Minibinder substitutions against a Bdellovibrionales nucleoid-associated protein

The starting design is a 71-residue minibinder with two helices, set against nucleoid-associated protein A2Z20_12205 from Bdellovibrionales, possibly just one domain of it.

Target sequence: MKNFGGGGLHKLMQQANQMQNKMKKVKEELNEKEFEAGAGGDAVKVRINGAMKILSVTIKPDVMTAGDIEMLQDLVLTATNEAIKIARETTEGEMSKITGGMNMPGLY

Starting binder sequence: SEEEKKAAKYRMLMKTLNGWKNLLKDVEDELKDAQENGGPGKRIAMLKRAASIFKELIAFIEEEIAYLLAQ

This is the structural model for those sequences.
């Protein structure tokens, strides 16, 4: 497939560069976005960002008073996995919108 | 259905990927010719930049396909 006039290649580079810049900008914005999930009626809450960094774990005093360490471990595991799922699904969903909006460059 | 939506998205991503891969191949072929035949430095620089941009976009699309197939 060969139709590279200088103007044609420049337009394709511009299109690809614009899409790359949009993807980079959206990814940076998503990296800062925060997500939260809880377990046991918010007995444990986990906050995470789009870069998959856990920002906080919050445990209600009632959980500590019960003294059931196995229950606490399960609640932390559950809340953490759910927070990761929410962050991952949201970030991939937004990045997928960029890909779905790409026009086909195979037209030469 | 969800399976039909997944299949349609896969076809769209593959069409997009193949389009950009074909363009990358053409750019790389032209770059090789310009380098071998002493083409203008400005032209060679533009072709290198185009190849770099297209490769990064292709990689992004390939990651989206991998994520879709892992669902």
């Amino acid at each position: 497939m060969k139709n590279f006039g200088g103007g044609g290649l420049h337009k394709l580079m511009q299109q690809a560069n614009q899409m790359q810049n949009k993807m980079k900008k959206v990814k940076e914005e998503l990296n800062e976005k925060e997500f939260e999930a809880g377990a046991g009626g918010d007995a444990v809450k986990v906050r995470i960002n789009g870069a998959m960094k856990i920002l906080s774990v919050t445990i209600k005093p009632d959980v500590m008073t019960a003294g059931d360490i196995e229950m606490l471990q399960d609640l932390v595991l559950t809340a953490t996995n759910e927070a990761i799922k929410i962050a991952r699904e949201t970030t991939e969903g937004e990045m997928s919108k960029i890909t779905g909006g790409m026009n086909m460059p195979g037209l030469y | 259905s969800e399976e039909e939506k997944k299949a349609a998205k896969y076809r769209m991503l593959m069409k997009t990927l193949n389009g950009w891969k074909n363009l990358l191949k053409d750019v790389e072929d032209e770059l090789k010719d310009a380098q071998e035949n002493g083409g203008p430095g400005k032209r060679i620089a533009m072709l290198k930049r185009a190849a770099s941009i297209f490769k990064e976009l292709i990689a992004f699309i390939e990651e989206e396909i991998a994520y879709l197939l892992a669902q």

The binder's first helix lies against the target's terminal loops, around Phe4 and Met102 to Pro105. Its second follows a largely hydrophobic target helix from Leu9 to Met23, then meets another between Arg88 and Thr99. All structures and binding effects here are computed, and only experiments could confirm them. Each mutant is made from, and compared with, the best design so far, called the template. Substitutions are always in the binder.

Q: Arg49 rests against target Met13. Which is predicted to bind more tightly, the R49Q mutant or the template?

A: Neither; they look equivalent, and the template stays. Gln49 still touches Met13, suggesting that this contact needs no positive charge.

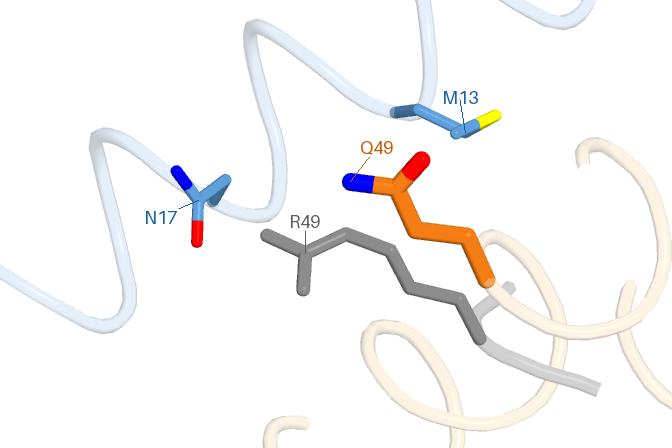
R49Q beside target Met13 and Asn17, with the old side chain gray, the new one orange and target residues blue. In every panel, a dashed line is a polar contact in that particular model; the text goes by what most predictions agree on, which may be fewer bonds.

Q: Thr16 touches target Met102 and Met104, and Glu30 touches target Phe4. How would you characterise the effect of T16H with E30D?

A: Favourable: predicted binding improves, and this becomes the template. His16 meets target Met19 and Met104 and hydrogen-bonds to the Thr99 backbone. The shorter Asp30 hydrogen-bonds to target Asn3 and the backbone of Asn3 and Phe4. Either substitution could help by securing an end of the target chain.

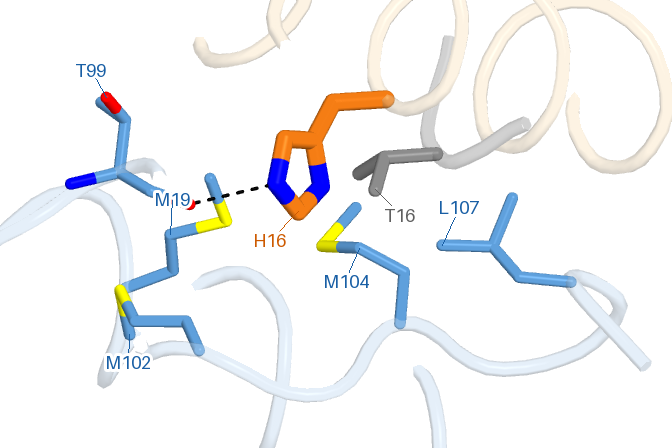
T16H among target Met19, Thr99, Met102, Met104 and Leu107.

Q: Gly19 has no lasting contact with the target. Should I worry that G19A might wreck binding?

A: No, it is predicted to enhance it, and Ala19 is carried forward. Its methyl group meets target Pro105, while binder His16 gains a hydrogen bond to the target's Met102 backbone. Alanine also favours a helix more than glycine does, which may steady this stretch.

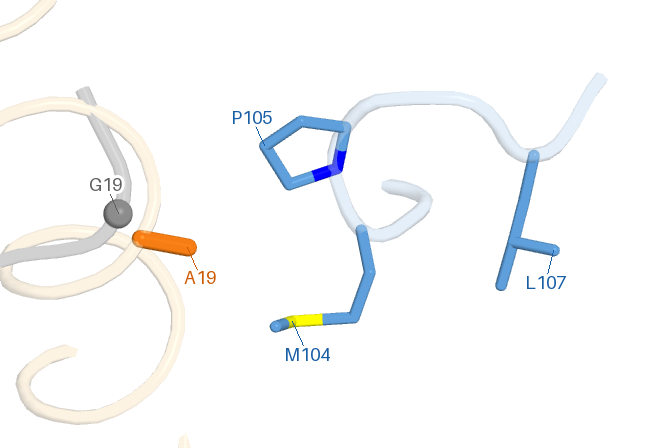
G19A near target Met104, Pro105 and Leu107.

Q: Leu57 sits against target Ala16, Met19 and Met23. True or false: L57I would cost the binder some binding.

A: False; it gains predicted binding and becomes the template. Ile57 touches the same residues, so its own contacts do not explain the gain. Its different branching may settle the helices together, since binder Trp20, Ile53 and Phe60 pick up target Leu12, Gln20 and Met95, respectively.

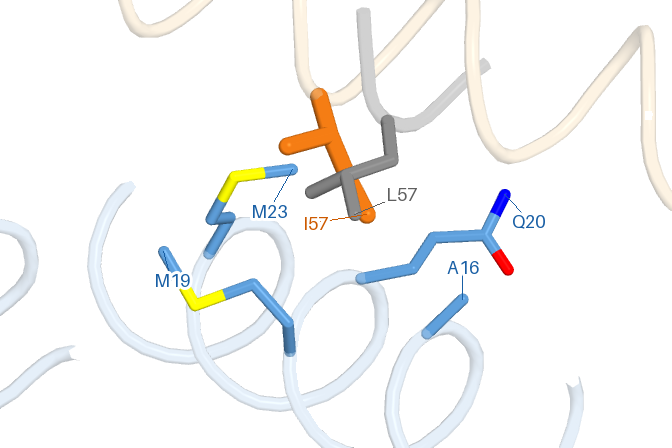
L57I with target Ala16, Met19, Gln20 and Met23.

Q: Lys15 touches target Met104. Arg43 hydrogen-bonds to the target's Phe4 backbone but lies near the like-charged Lys2. Does the K15P, R43H mutant or the template bind more tightly?

A: The prediction puts them about level, so the template stays. Pro15 only grazes Met104, and His43 moves to target Met1, giving up both the hydrogen bond and the repulsion. Losses and gains may cancel, though proline's usual cost to a helix is not evident.

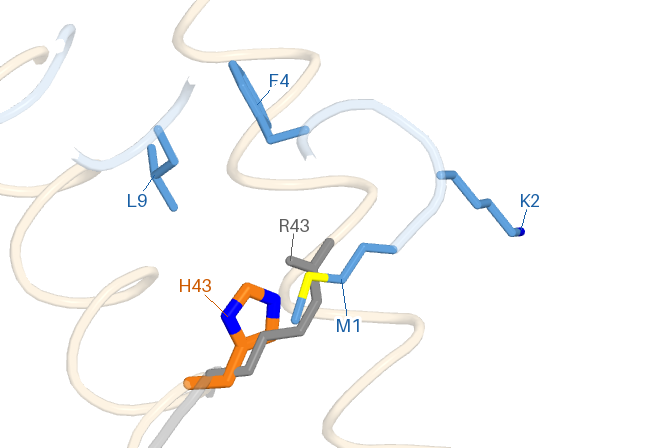
R43H near target Met1, Lys2, Phe4 and Leu9.

Q: Ala19 touches target Pro105, and Trp20 spans target Leu12, Ala16 and Pro105. What is the effect of A19F with W20T?

A: Unfavourable: predicted binding suffers, and both are discarded. Phe19 reaches target Met104 and Tyr108, but Thr20 makes no stable contact, and binder His16 loses its hold on target Met102 and Met104. Removing the large ring probably leaves a gap, though Phe19 could share the blame.

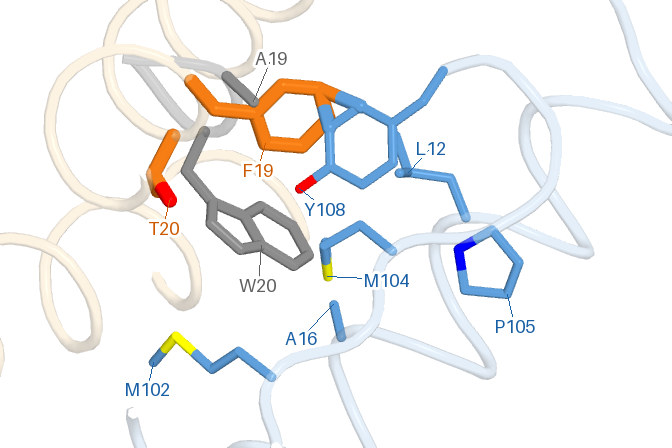
A19F and W20T among target Leu12, Ala16, Met104, Pro105 and Tyr108.

Q: Ala50 lies against target Met13. Is there reason to fear A50L?

A: Yes, binding is predicted to worsen, so Ala50 stays. Leu50 adds target Leu12, yet binder Leu13, Lys15 and His16 lose contacts around target Thr99 to Met104. The bulkier side chain may wedge into a tight spot and shift the partners.

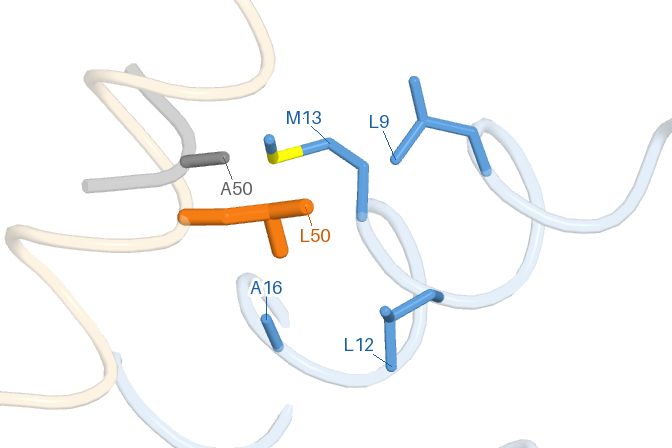
A50L facing target Leu9, Leu12, Met13 and Ala16.

Q: Asp26 touches target Asn3 and Phe4, with a backbone hydrogen bond to Asn3. Arg43 bonds to the Phe4 backbone near target Lys2. True or false: D26T with R43K would weaken binding.

A: True, predicted binding drops, and the template stands. Thr26 stays in contact but loses the hydrogen bond, Lys43 only brushes target Met1, and binder Asp30 loses its bonds to the target backbone. Arg43 was replaced earlier without net cost, so the disrupted aspartate network seems the likelier cause, though neither substitution is isolated.

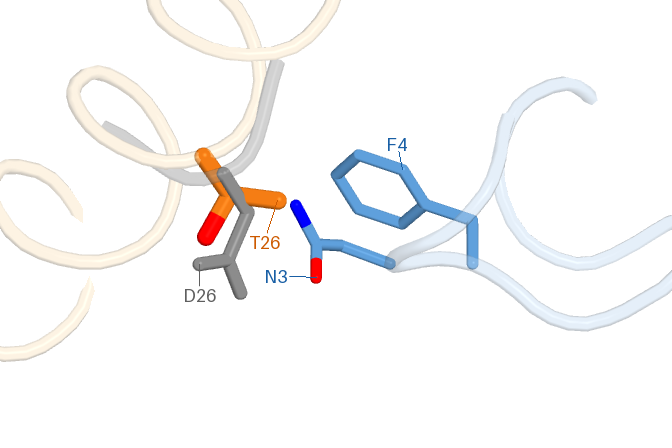
D26T beside target Asn3 and Phe4.

Q: His16 touches target Met102 and Met104 and hydrogen-bonds to the Met102 backbone, while Arg49 touches target Met13. Which binds more tightly, the H16A, R49H mutant or the template?

A: The template, by a wide predicted margin, so it remains. Ala16 scarcely reaches Met102 and has no side-chain hydrogen bond to offer, whereas His49 keeps Met13. Since position 49 tolerated glutamine, losing His16 is the more plausible cause.

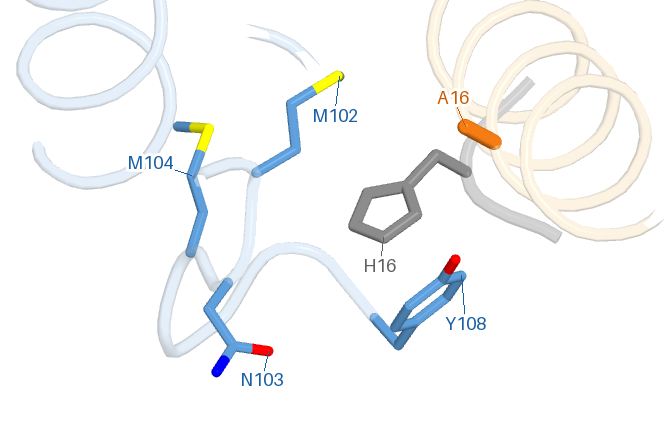
H16A near target Met102, Asn103, Met104 and Tyr108.

Q: Ile61 touches target Met102. Glu64 touches target Met95 and Thr99, close to the similarly negative Glu92. What do I61Y and E64H do together?

A: They improve predicted binding, and both enter the template. Tyr61 lies against target Met19 and Thr99, while His64 hydrogen-bonds to target Glu92, Ser96 and Thr99. Binder Lys9 also forms a salt bridge with Glu92. Replacing repulsion with hydrogen bonds is a plausible reason, but the tyrosine may contribute too.

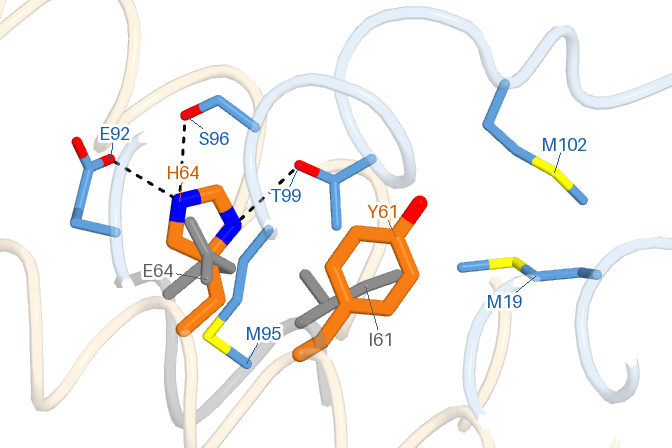
I61Y and E64H among target Met19, Glu92, Met95, Ser96 and Thr99.

Q: Ile53 covers target Met13, Ala16 and Gln20. Should I be concerned about I53T?

A: No, it seems to leave predicted binding alone, and the template is unchanged. Thr53 gives up Met13 but keeps Ala16 and Gln20. A smaller branched side chain apparently suffices beside the polar glutamine.

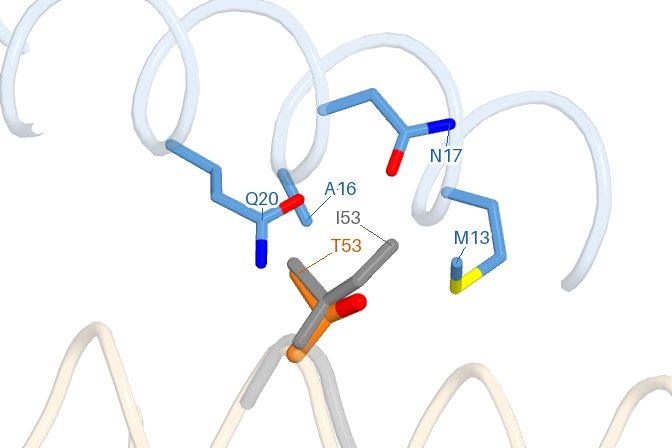
I53T facing target Met13, Ala16, Asn17 and Gln20.

Q: Gln71, the binder's last residue, touches target Glu92. True or false: Q71L would sacrifice some binding.

A: False; predicted binding is retained without clear gain, so Gln71 stays. Leu71 touches target Arg88, Glu89 and Glu92, but these charged neighbours probably offer a hydrophobic side chain little reward.

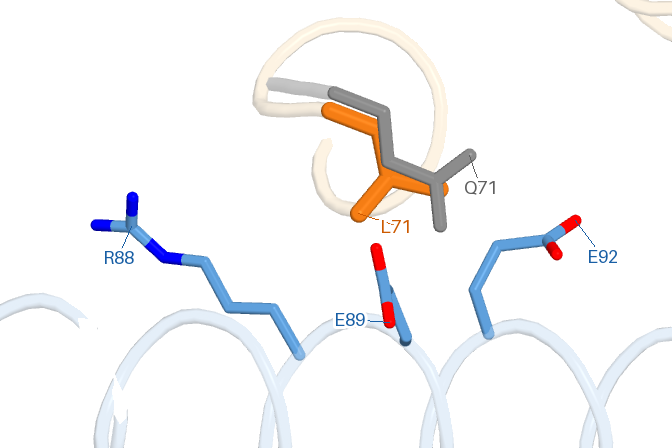
Q71L beside target Arg88, Glu89 and Glu92.

Q: Leu23 touches target Phe4 and Leu12, and Ile53 touches target Met13, Ala16 and Gln20. Is the L23F, I53T mutant or the template the tighter binder?

A: Neither is predicted to lead, and the template is kept. Phe23 holds Leu12 and exchanges Phe4 for target Pro105, while Thr53 again loses Met13. With I53T neutral alone, the ring appears to make an even trade.

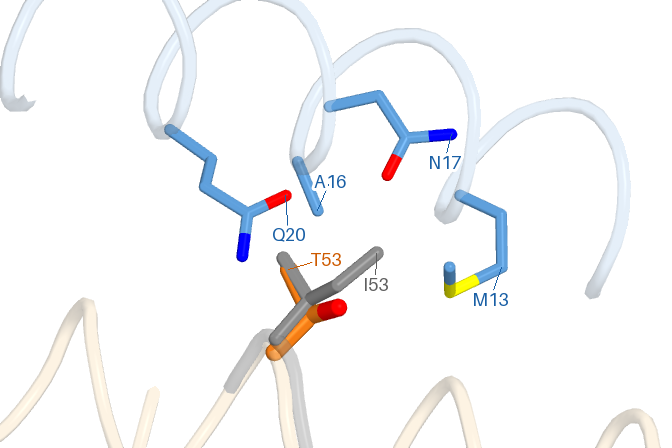
I53T with target Met13, Ala16, Asn17 and Gln20.

Q: Trp20 now bridges target Leu12, Ala16, Met102 and Met104, and Gln71 touches target Glu92. How would you describe the effect of W20Y with Q71H?

A: Strongly unfavourable: predicted binding falls sharply, and neither is kept. Tyr20 touches target Met102, Met104 and Leu107 but leaves Leu12 and Ala16, and His71 has no persistent contact. Position 71 tolerated leucine, so suspicion falls on tyrosine, which seems too small to bridge the target's helix and tail.

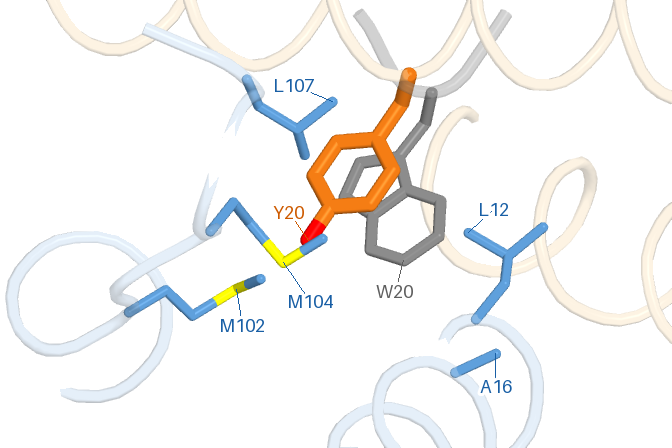
W20Y among target Leu12, Ala16, Met102, Met104 and Leu107.

Q: Phe60 nestles among target Met23, Val26, Lys27, Met95, Ile98 and Thr99. Might F60Y spoil binding?

A: Yes, weaker binding is predicted, so Phe60 stays. Tyr60 keeps most of these neighbours but loses Val26. Its hydroxyl gains no hydrogen bond to the target and is probably costly to fit into this mostly hydrophobic pocket.

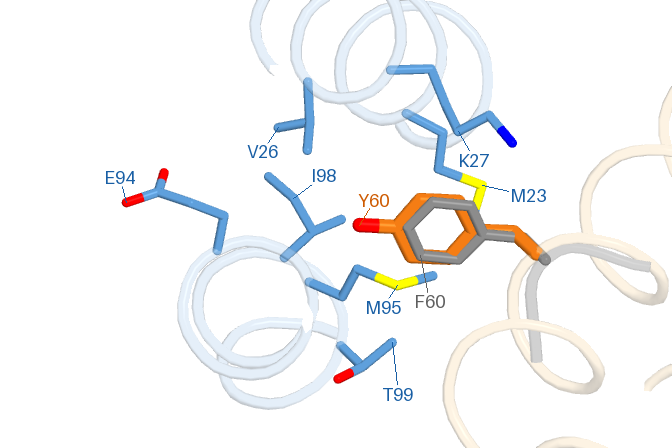
F60Y among target Met23, Val26, Lys27, Met95, Ile98 and Thr99.

Q: Met46 touches target Leu9, and Ile53 touches target Met13, Ala16 and Gln20. True or false: M46Y with I53T would reduce binding.

A: False; predicted binding holds about steady, and the template stays. Tyr46 keeps Leu9 and adds Met13, which Thr53 gives up, while binder Leu47 and Arg49 lose Leu9 and Met13, respectively. Coverage seems merely redistributed.

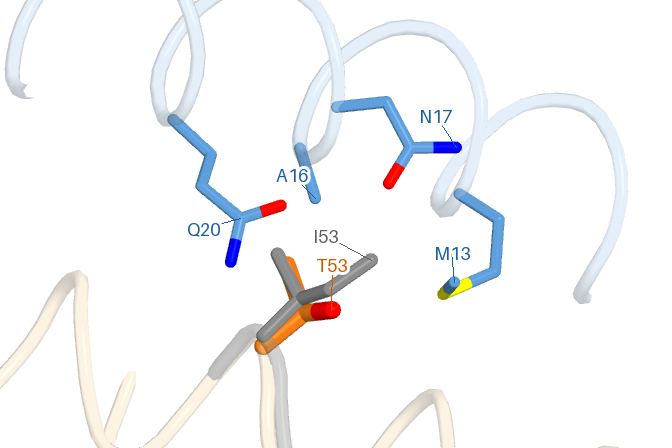
I53T alongside target Met13, Ala16, Asn17 and Gln20.

The best design carries T16H, G19A, E30D, L57I, I61Y and E64H. It is predicted to bind far better than the start, with a confidently modelled interface.

Final binder sequence: SEEEKKAAKYRMLMKHLNAWKNLLKDVEDDLKDAQENGGPGKRIAMLKRAASIFKEIIAFYEEHIAYLLAQ

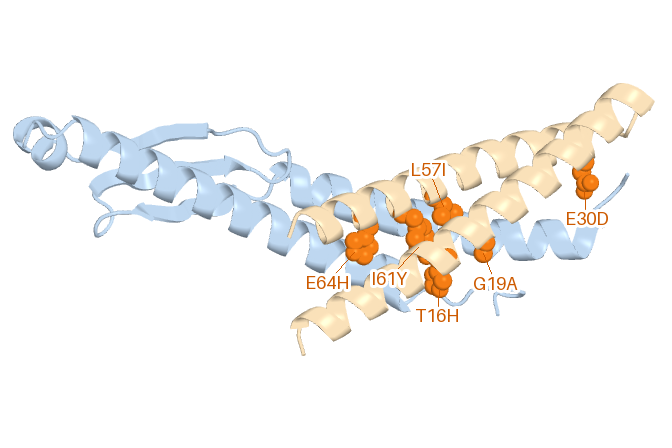
The final complex, with the target pale blue, the binder pale orange and side chains that differ from the start as orange spheres.

The predictions favour a hydrophobic centre with close-fitting side chains. In the binder, that means Trp20 bridging the target's helix and tail, Phe60 in the pocket around target Met23 and Met95, Ile57 against target Ala16, Met19 and Met23, and a small Ala50 opposite target Met13. Alanine is preferred to glycine at binder position 19, and His16 appears to help hold the target's tail.

At the edges, the predictions favour hydrogen bonding: binder Asp26 and Asp30 at the target's Asn3 and Phe4, and His64, accompanied by Tyr61, at target Glu92, Ser96 and Thr99. Binder positions 23, 46, 49, 53 and 71 accept some variation without predicted gain. The models argue against bulk at position 50 and a hydroxyl on the ring at 60. On evidence from paired substitutions, they also discourage shrinking Trp20 or His16, disturbing the aspartates, and placing a negative charge at 64 beside target Glu92.